# Editing an antibody against Drosophila odorant-binding protein 56h

Our target was Drosophila odorant-binding protein 56h: MKSKFACILLFSCLISYVMAQKAEVAQQVVSCMTENGVTGEELNGLKSGDVKLEDVKDNVKCASQCVMAKLGFMNSKGVIQEDKVMDFFKDDPMKEQAEKALEACGSTTGANPCDTAFQIMVCLEKHVNDLMKA

We started from this antibody Fv, numbered sequentially along each chain: VH: EVQLVQSGAEVKKPGASVKVSCKASGYTFTSYIIHWVRQAPGQGLEWIGGILPKKGRTKYRRKFQGRVTMTADTSTSTVYMELSSLRSEDTAVYYCTRLQVTGFDVSFAYWGQGTLVTVSS VL: DVQVTQSPSSLSASVGDRVTITCRSSQSITPDFLFNSLSWYLHKPGKAPQLLIYGASDRASGVPDRFSGSGSGTDFTLTISSLQPEDFATYYCLQQDYWTGTFGQGTKVEIK

Predicted structure:
């Protein structure tokens, strides 16, 4: 069965995969959601499809940036830290899929750091099916 | 090791305020939500509210909105709960507790020792 | 507002008995909901509450095997398979997300 992992913050299965690997990451996600005022209802609405991607508000986008920053995957200016991402995956069976996704999505930019994080996660969502099929 | 150490017992008169402290150690203080729960004599556990210290974000149970204020001092890793306009029914043991995240589940795994607040004329 | 109702409010049982406590939440809690959980606590006079079960069915560290949790949606159960003398206490379920929570009214378990 295809993975039905809960994609937290914009259906990004990469973050859900990282959370499954380290308990501390789940705590950081909760902290970022709280800091940015994201509710459980909003999160589950995004997961269910009741909230469409075009209707996503700045609070969710900034929570995405917060999570990426806490993981070390993005700096405060919204620049993805590809070396940090690849270091996380260096001994992981999905290393090649992560590298491909970064090649496809790593240069994505938005209007600000929050929007950049959001756009990268949307891009990664499109490639994450390939990450999870392996 | 996670520890939550609360301030000592208080005796107050109706109409006064009380401020209970909860000093945290053994973890990254700013990253975890601290909640407050009380138990009045002969009553069950009652959730009061919570605070995320990093931004001072708070959420209070509607019953306490307007009477409770939670604050955090990051320099001392201490959370405070202040309850104003005290009534005799506010007599209770007050606990701080830290939200624990395990996978996709949340729970209250770590608790302070409790602080008895007595409101008497 | 989420309402959480426990049943029974109290019970008396003998050592060795199987004890079942139920909890009903007005808000459905499915396995797919993130950071939205049902947990169970033990509380004795003069002590802080103790987490027994998190995620409806997972035992907290150090909790004896006689404690088990089950349920999903709106209906949840705590079972003590063989009541011991140290198990007299008041038991609470808690429905929460990461930001808010509601305790059940409590179930006092008395041992005869």
């Amino acid at each position: 069965m295809k993975s039905k992992f809960a994609c937290i913050l914009l259906f990004s299965c990469l973050i859900s995969y990282v959370m499954a690997q380290k308990a501390e990451v789940a705590q950081q996600v909760v902290s970022c959601m709280t800091e940015n005022g994201v509710t459980g209802e909003e999160l589950n609405g995004l997961k269910s499809g009741d909230v469409k991607l075009e209707d996503v508000k700045d609070n969710v986008k900034c929570a995405s940036q917060c999570v990426m920053a806490k993981l070390g995957f993005m700096n405060s200016k919204g620049v993805i830290q590809e070396d940090k991402v690849m270091d996380f995956f260096k001994d992981d069976p999905m290393k090649e899929q992560a590298e491909k996704a970064l090649e496809a999505c790593g240069s994505t930019t938005g209007a600000n750091p929050c929007d950049t994080a959001f756009q990268i996660m949307v891009c990664l969502e499109k490639h994450v099916n390939d990450l999870m099929k392996a | 090791e996670v520890q939550l150490v609360q301030s000592g017992a208080e005796v107050k008169k109706p109409g006064a305020s009380v401020k209970v402290s909860c000093k945290a150690s053994g973890y990254t203080f700013t990253s975890y939500i601290i909640h407050w729960v009380r138990q009045a004599p002969g009553q069950g556990l009652e959730w009061i509210g919570g605070i995320l210290p990093k931004k001072g974000r708070t959420k209070y149970r509607r019953k306490f909105q307007g009477r409770v204020t939670m604050t955090a001092d990051t320099s001392t890793s201490t959370v405070y709960m202040e309850l104003s306009s005290l009534r005799s029914e506010d007599t209770a043991v007050y606990y701080c507790t830290r939200l624990q995240v395990t996978g996709f589940d949340v729970s209250f795994a770590y608790w302070g020792q409790g602080t008895l607040v007595t409101v008497s004329s | 507002d989420v309402q959480v109702t426990q049943s029974p409010s109290s019970l008396s049982a003998s050592v060795g008995d199987r004890v079942t406590i139920t909890c009903r939440s007005s808000q459905s809690i499915t396995p797919d909901f993130l950071f939205n959980s049902l947990s169970w606590y033990l509380h004795k006079p003069g002590k802080a509450p103790q987490l027994l079960i998190y995620g409806a069915s997972d035992r907290a560290s150090g909790v004896p095997d006689r404690f088990s949790g089950s349920g999903s949606g709106t209906d949840f159960t705590l079972t003590i398979s063989s009541l011991q003398p140290e198990d007299f206490a008041t038991y609470y379920c808690l429905q929460q997300d990461y930001w808010t929570g509601t305790f059940g009214q409590g179930t006092k378990v008395e041992i005869k």

All structures and outcomes here were computed rather than measured, and real binding may differ.

## H:S31→Y / H:Q100→S / H:F104→L

The first step combined H:S31→Y / H:Q100→S / H:F104→L (H: and L: mark the antibody's heavy and light chains; target residues have no prefix). H:S31 had grazed Q27, S31 and K70, H:Q100 had just reached Q27, and H:F104 had rested on M19.

As a result of these edits, predicted affinity fell sharply. The variant could not be placed on the target with confidence, so there were no new contacts to inspect, and no single edit could be blamed. The starting design remained the template, our best design so far.

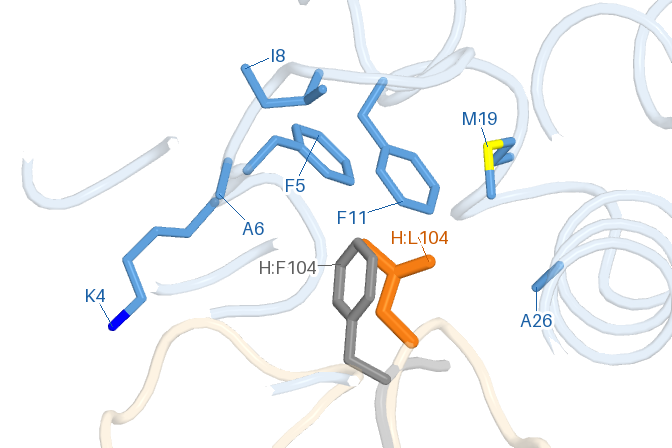
H:F104→L near I8, F11, M19 and A26, with the old side chain gray, the new one orange and target residues blue. Each close-up shows one of several predicted models, with close polar atoms joined by dashes; the discussion ignores those that don't recur across predictions.

## H:L52→Y

Next came H:L52→Y in CDR-H2, where the leucine had lain against T34 and E35.

Against the template, predicted binding was a tie, and the leucine stayed. Tyrosine covered the same residues, while the backbone of H:S31 gained a hydrogen bond to the target's S31. Apparently either side chain could cover this stretch of helix.

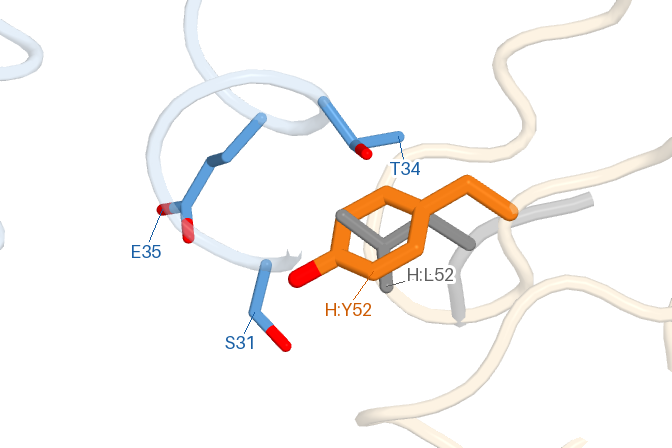
H:L52→Y beside the target's S31, T34 and E35.

## L:F33→S

L:F33→S took us to CDR-L1, where the phenylalanine ring had leaned on N44.

In our computational screen, this edit was predicted to strengthen binding, and the variant became the template. Serine hardly reached N44, so the contacts did not explain the gain. Perhaps a small polar residue suited this loop better than a bulky hydrophobic ring beside a polar amide.

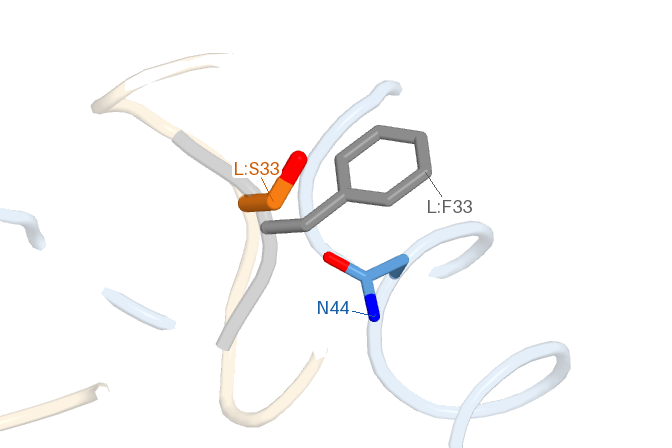
L:F33→S next to the target's N44.

## L:L34→P

One position along, L:L34→P replaced a leucine that had nestled among I8, L43, N44 and K47, its backbone hydrogen-bonded to N44.

With this edit, computed affinity dropped, and the template stood. Proline kept only the contact with I8. Elsewhere, L:D32 gained packing and a salt bridge with K47, L:Y98 lost its packing against G40, and a backbone hydrogen bond to Q27 passed from H:V101 to H:S31. Proline's short ring and constrained backbone probably could not reproduce the leucine's reach or its hydrogen bond.

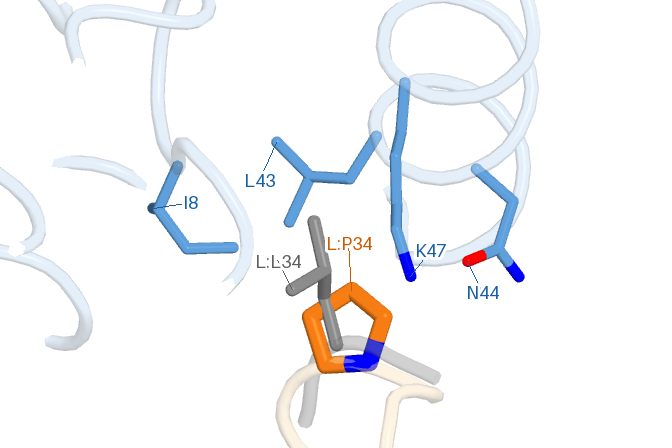
L:L34→P among the target's I8, L43, N44 and K47.

## L:F35→V

L:F35→V changed the neighboring residue, whose ring had spanned a hydrophobic patch formed by M19, V29, V30, M33 and L43.

In modelled binding, the advantage went to the template by a wide margin, so phenylalanine was kept. Valine reached only G40 and L43. L:L34 shifted onto V30, giving up L43, K47 and its hydrogen bond to N44, while L:Y98 picked up T34. The large ring seemed both to fill the patch and to hold the loop in position.

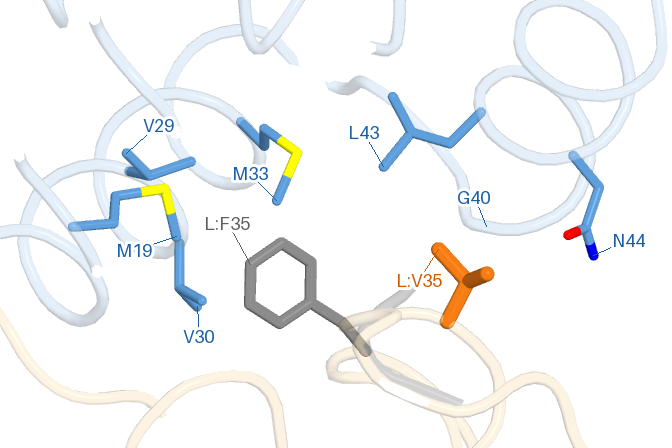
L:F35→V with the target's M19, V29, V30, M33, G40 and L43.

## L:S33→D

L:S33→D put a negative charge where the template's serine had only brushed N44.

The screen predicted essentially unchanged binding, and serine remained. Aspartate also made little contact with N44, and L:F35 lost M19 and V29 at no evident cost. This fitted the idea that L:33 preferred something small and polar, charged or not.

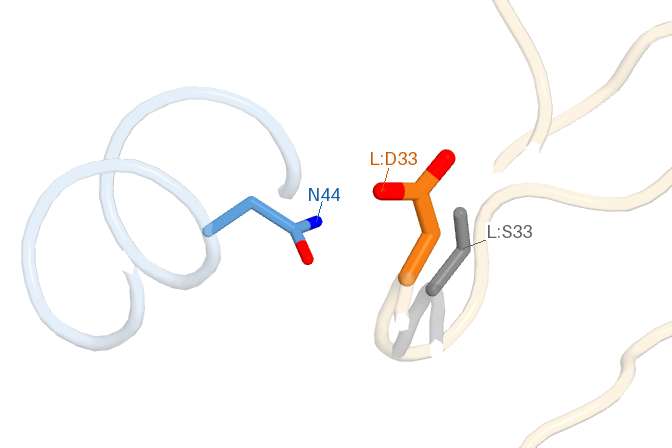
L:S33→D beside the target's N44.

## H:K54→F / H:R57→T / L:Y98→F

This step joined H:K54→F / H:R57→T / L:Y98→F. Both heavy-chain residues had lain against E35: H:K54 formed a salt bridge with it, despite the like charge of K70 nearby, and H:R57 hydrogen-bonded to its backbone. In CDR-L3, L:Y98 had contacted V30, M33 and G40 and hydrogen-bonded to the backbones of V38 and G40.

Together, the edits lowered predicted affinity steeply, and none was kept. No reliable binding arrangement emerged. Stripping away several polar interactions at once was a plausible cause, but we could not separate their effects.

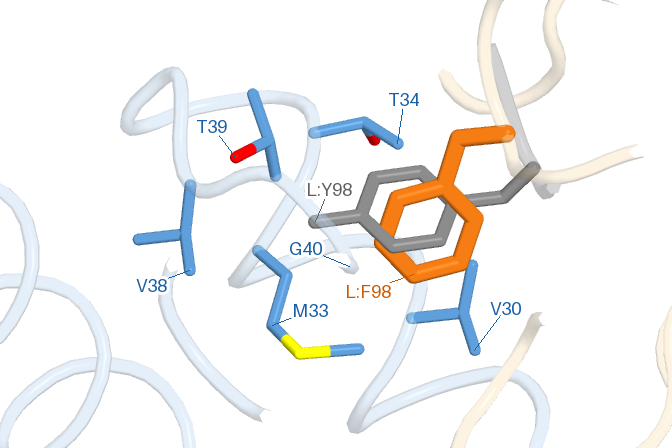
L:Y98→F near the target's V30, M33, V38 and G40.

## L:Y98→W

L:Y98→W then changed that tyrosine alone, with its packing around V30 and M33 and its hydrogen bonds to V38 and G40.

Set against the template, the variant had the advantage in predicted binding and took its place. Tryptophan retained V30, M33 and G40, added T39 and L43, and hydrogen-bonded to T34 instead. Meanwhile, H:L52 lost E35, L:F35 lost M19, and the backbone bond to Q27 moved from H:V101 to H:S31. The larger indole likely covered more hydrophobic surface while still offering a hydrogen-bond donor.

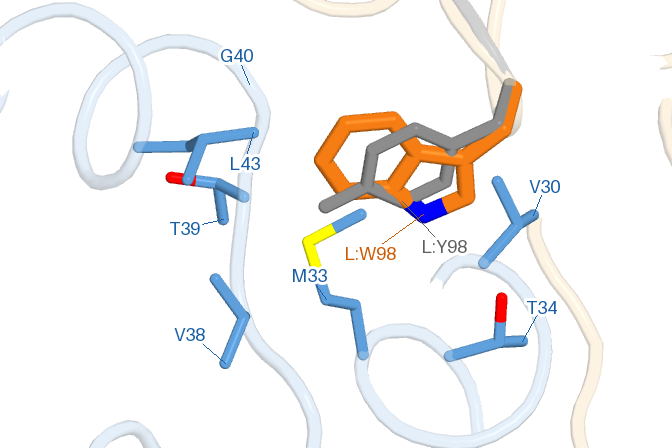
L:Y98→W among the target's V30, M33, T34, T39, G40 and L43.

## H:S31→D

In CDR-H1, H:S31→D replaced the serine whose backbone now bonded to Q27.

Binding was predicted to stay about the same, so the edit was not carried forward. Aspartate preserved that bond and formed a salt bridge with K70. H:K55 also gained a salt bridge with E35, and H:L52 returned to that residue. Such surface charge pairs may have only repaid the cost of shedding water.

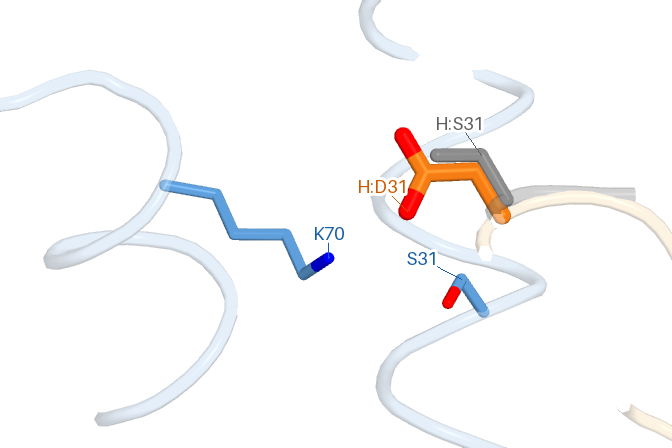
H:S31→D with the target's S31 and K70.

## H:Y32→F

H:Y32→F removed the hydroxyl from a CDR-H1 ring that had sat against Q27.

After this edit, computed affinity held, and the template kept its tyrosine. Phenylalanine met Q27 too, suggesting that the hydroxyl contributed little.

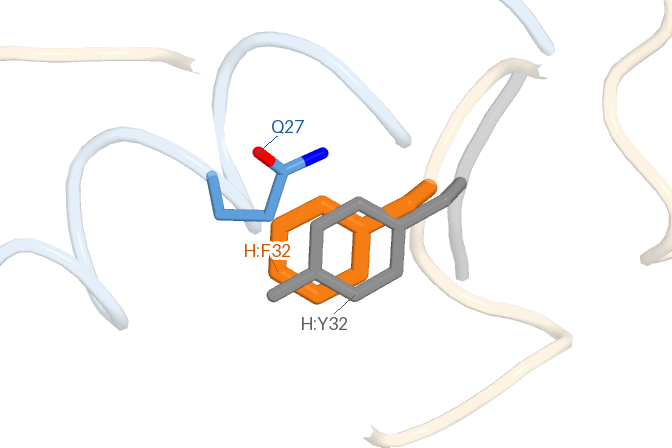
H:Y32→F next to the target's Q27.

## H:R57→H

Back in CDR-H2, H:R57→H exchanged the arginine that had lain along E35 and hydrogen-bonded to its backbone.

Variant and template came out level in modelled binding, and arginine stayed. Histidine still pressed against E35 without the hydrogen bond, so that bond appeared dispensable on its own.

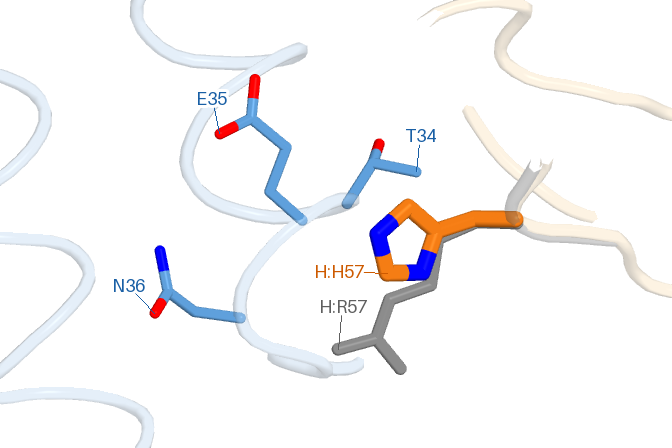
H:R57→H beside the target's T34, E35 and N36.

## L:W98→M

L:W98→M put a flexible chain in place of the indole that had covered V30, M33, T39, G40 and L43 and bonded to T34.

Our screen predicted much weaker binding, and tryptophan was retained. Methionine touched V30, M33, T34 and T39, but lost G40, L43 and the hydrogen bond. Hydrophobicity alone seemed insufficient without a broad ring and a polar donor.

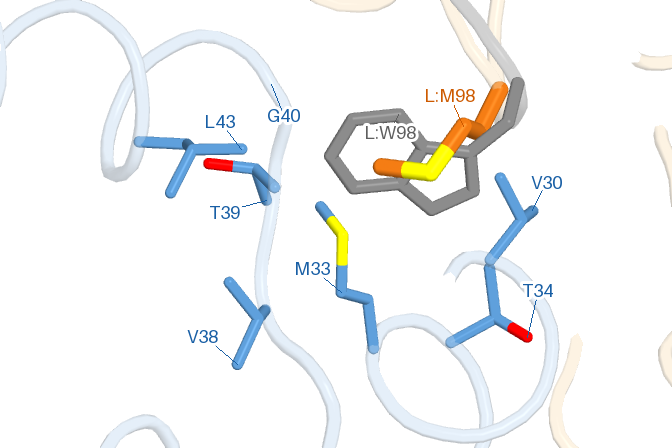
L:W98→M with the target's V30, M33, T34, T39, G40 and L43.

## L:W98→R

L:W98→R swapped the same tryptophan, with its broad packing and its bond to T34, for a long, positively charged residue.

As a result, expected affinity decreased greatly, leaving the template unchanged. The complex was too uncertain for us to read its contacts. Arginine could donate hydrogen bonds, but burying its charge beside V30, M33 and L43 was probably costly.

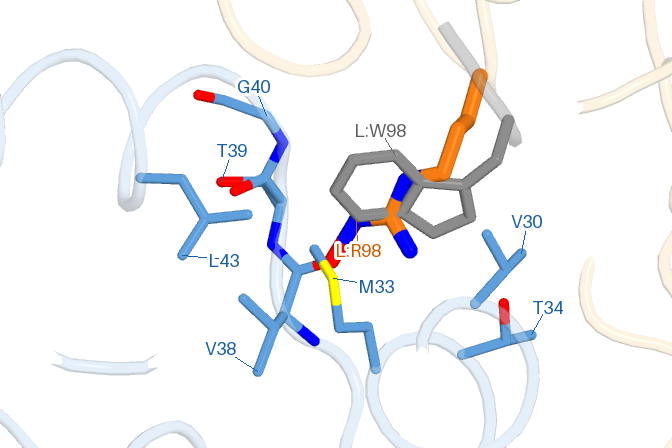
L:W98→R near the target's V30, M33, T34 and L43.

## H:K55→R

H:K55→R traded one positive residue for another in CDR-H2, where lysine had only skimmed E35.

The comparison of predicted binding ended in a draw, and lysine remained. Arginine scarcely reached E35 either, so this position likely lay at the fringe of the interface.

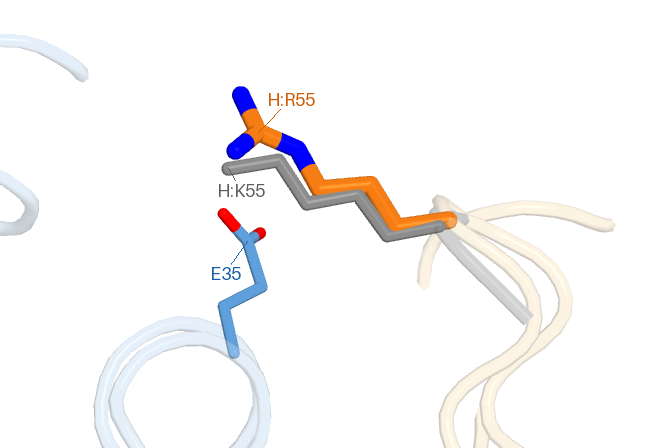
H:K55→R near the target's E35.

## H:F104→W / L:N36→L / L:D58→N

This step combined H:F104→W / L:N36→L / L:D58→N. In CDR-H3, H:F104 had contacted A6 and M19. L:N36 in CDR-L1 had grazed N44, and L:D58 in CDR-L2 had made no consistent contact.

The combination was predicted to strengthen binding and became the template. H:W104 rested on M19 without A6, L:L36 still only grazed N44, and L:N58 found no regular partner. A larger ring against methionine might have helped, but the contacts did not account for the gain, and none of these edits was tried alone.

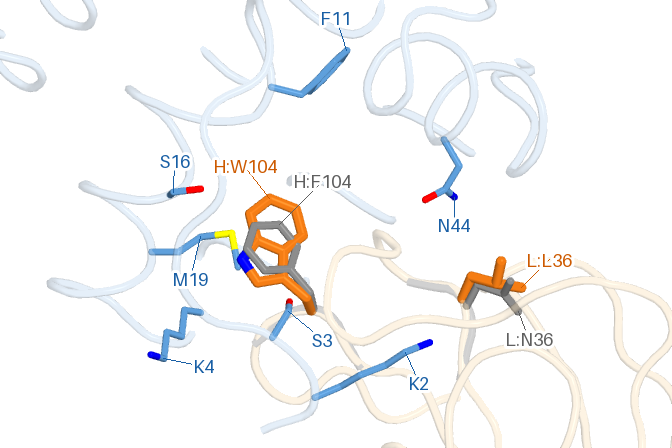
H:F104→W / L:N36→L with the target's F11, S16, M19 and N44.

## The design carrying H:F104→W / L:F33→S / L:N36→L / L:D58→N / L:Y98→W

That template was the best design overall: VH: EVQLVQSGAEVKKPGASVKVSCKASGYTFTSYIIHWVRQAPGQGLEWIGGILPKKGRTKYRRKFQGRVTMTADTSTSTVYMELSSLRSEDTAVYYCTRLQVTGWDVSFAYWGQGTLVTVSS VL: DVQVTQSPSSLSASVGDRVTITCRSSQSITPDSLFLSLSWYLHKPGKAPQLLIYGASNRASGVPDRFSGSGSGTDFTLTISSLQPEDFATYYCLQQDWWTGTFGQGTKVEIK

Its interface was modelled with confidence, and its predicted binding was far better than that of the starting design.

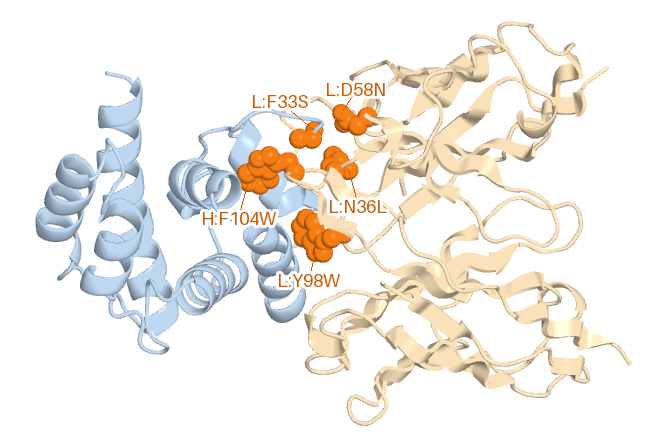
The whole final complex, with the target pale blue, the antibody pale orange and side chains that differ from the start as orange spheres.

So what did this target want? Above all, the predictions favored large aromatic residues over the hydrophobic surface around V30, M33 and L43: phenylalanine at L:35, and tryptophan at L:98 with its hydrogen bond to T34. Beside them, they favored leucine at L:34, bonded through its backbone to N44, and a small polar residue at L:33.

On the heavy chain, the favored design placed H:V101 against A26, Q27 and V30, a ring at H:32 against Q27, H:W104 on M19, and the positive H:K54 beside E35, although the last two positions were only varied in combinations. H:31, H:32, H:52, H:55 and H:57 each tolerated the single edit tried there, and extra salt bridges brought no clear predicted gain.

What the predictions warned against was proline at L:34, a small side chain such as valine at L:35, methionine or arginine at L:98, and removing the polar contacts of H:54, H:57 and L:98 all at once.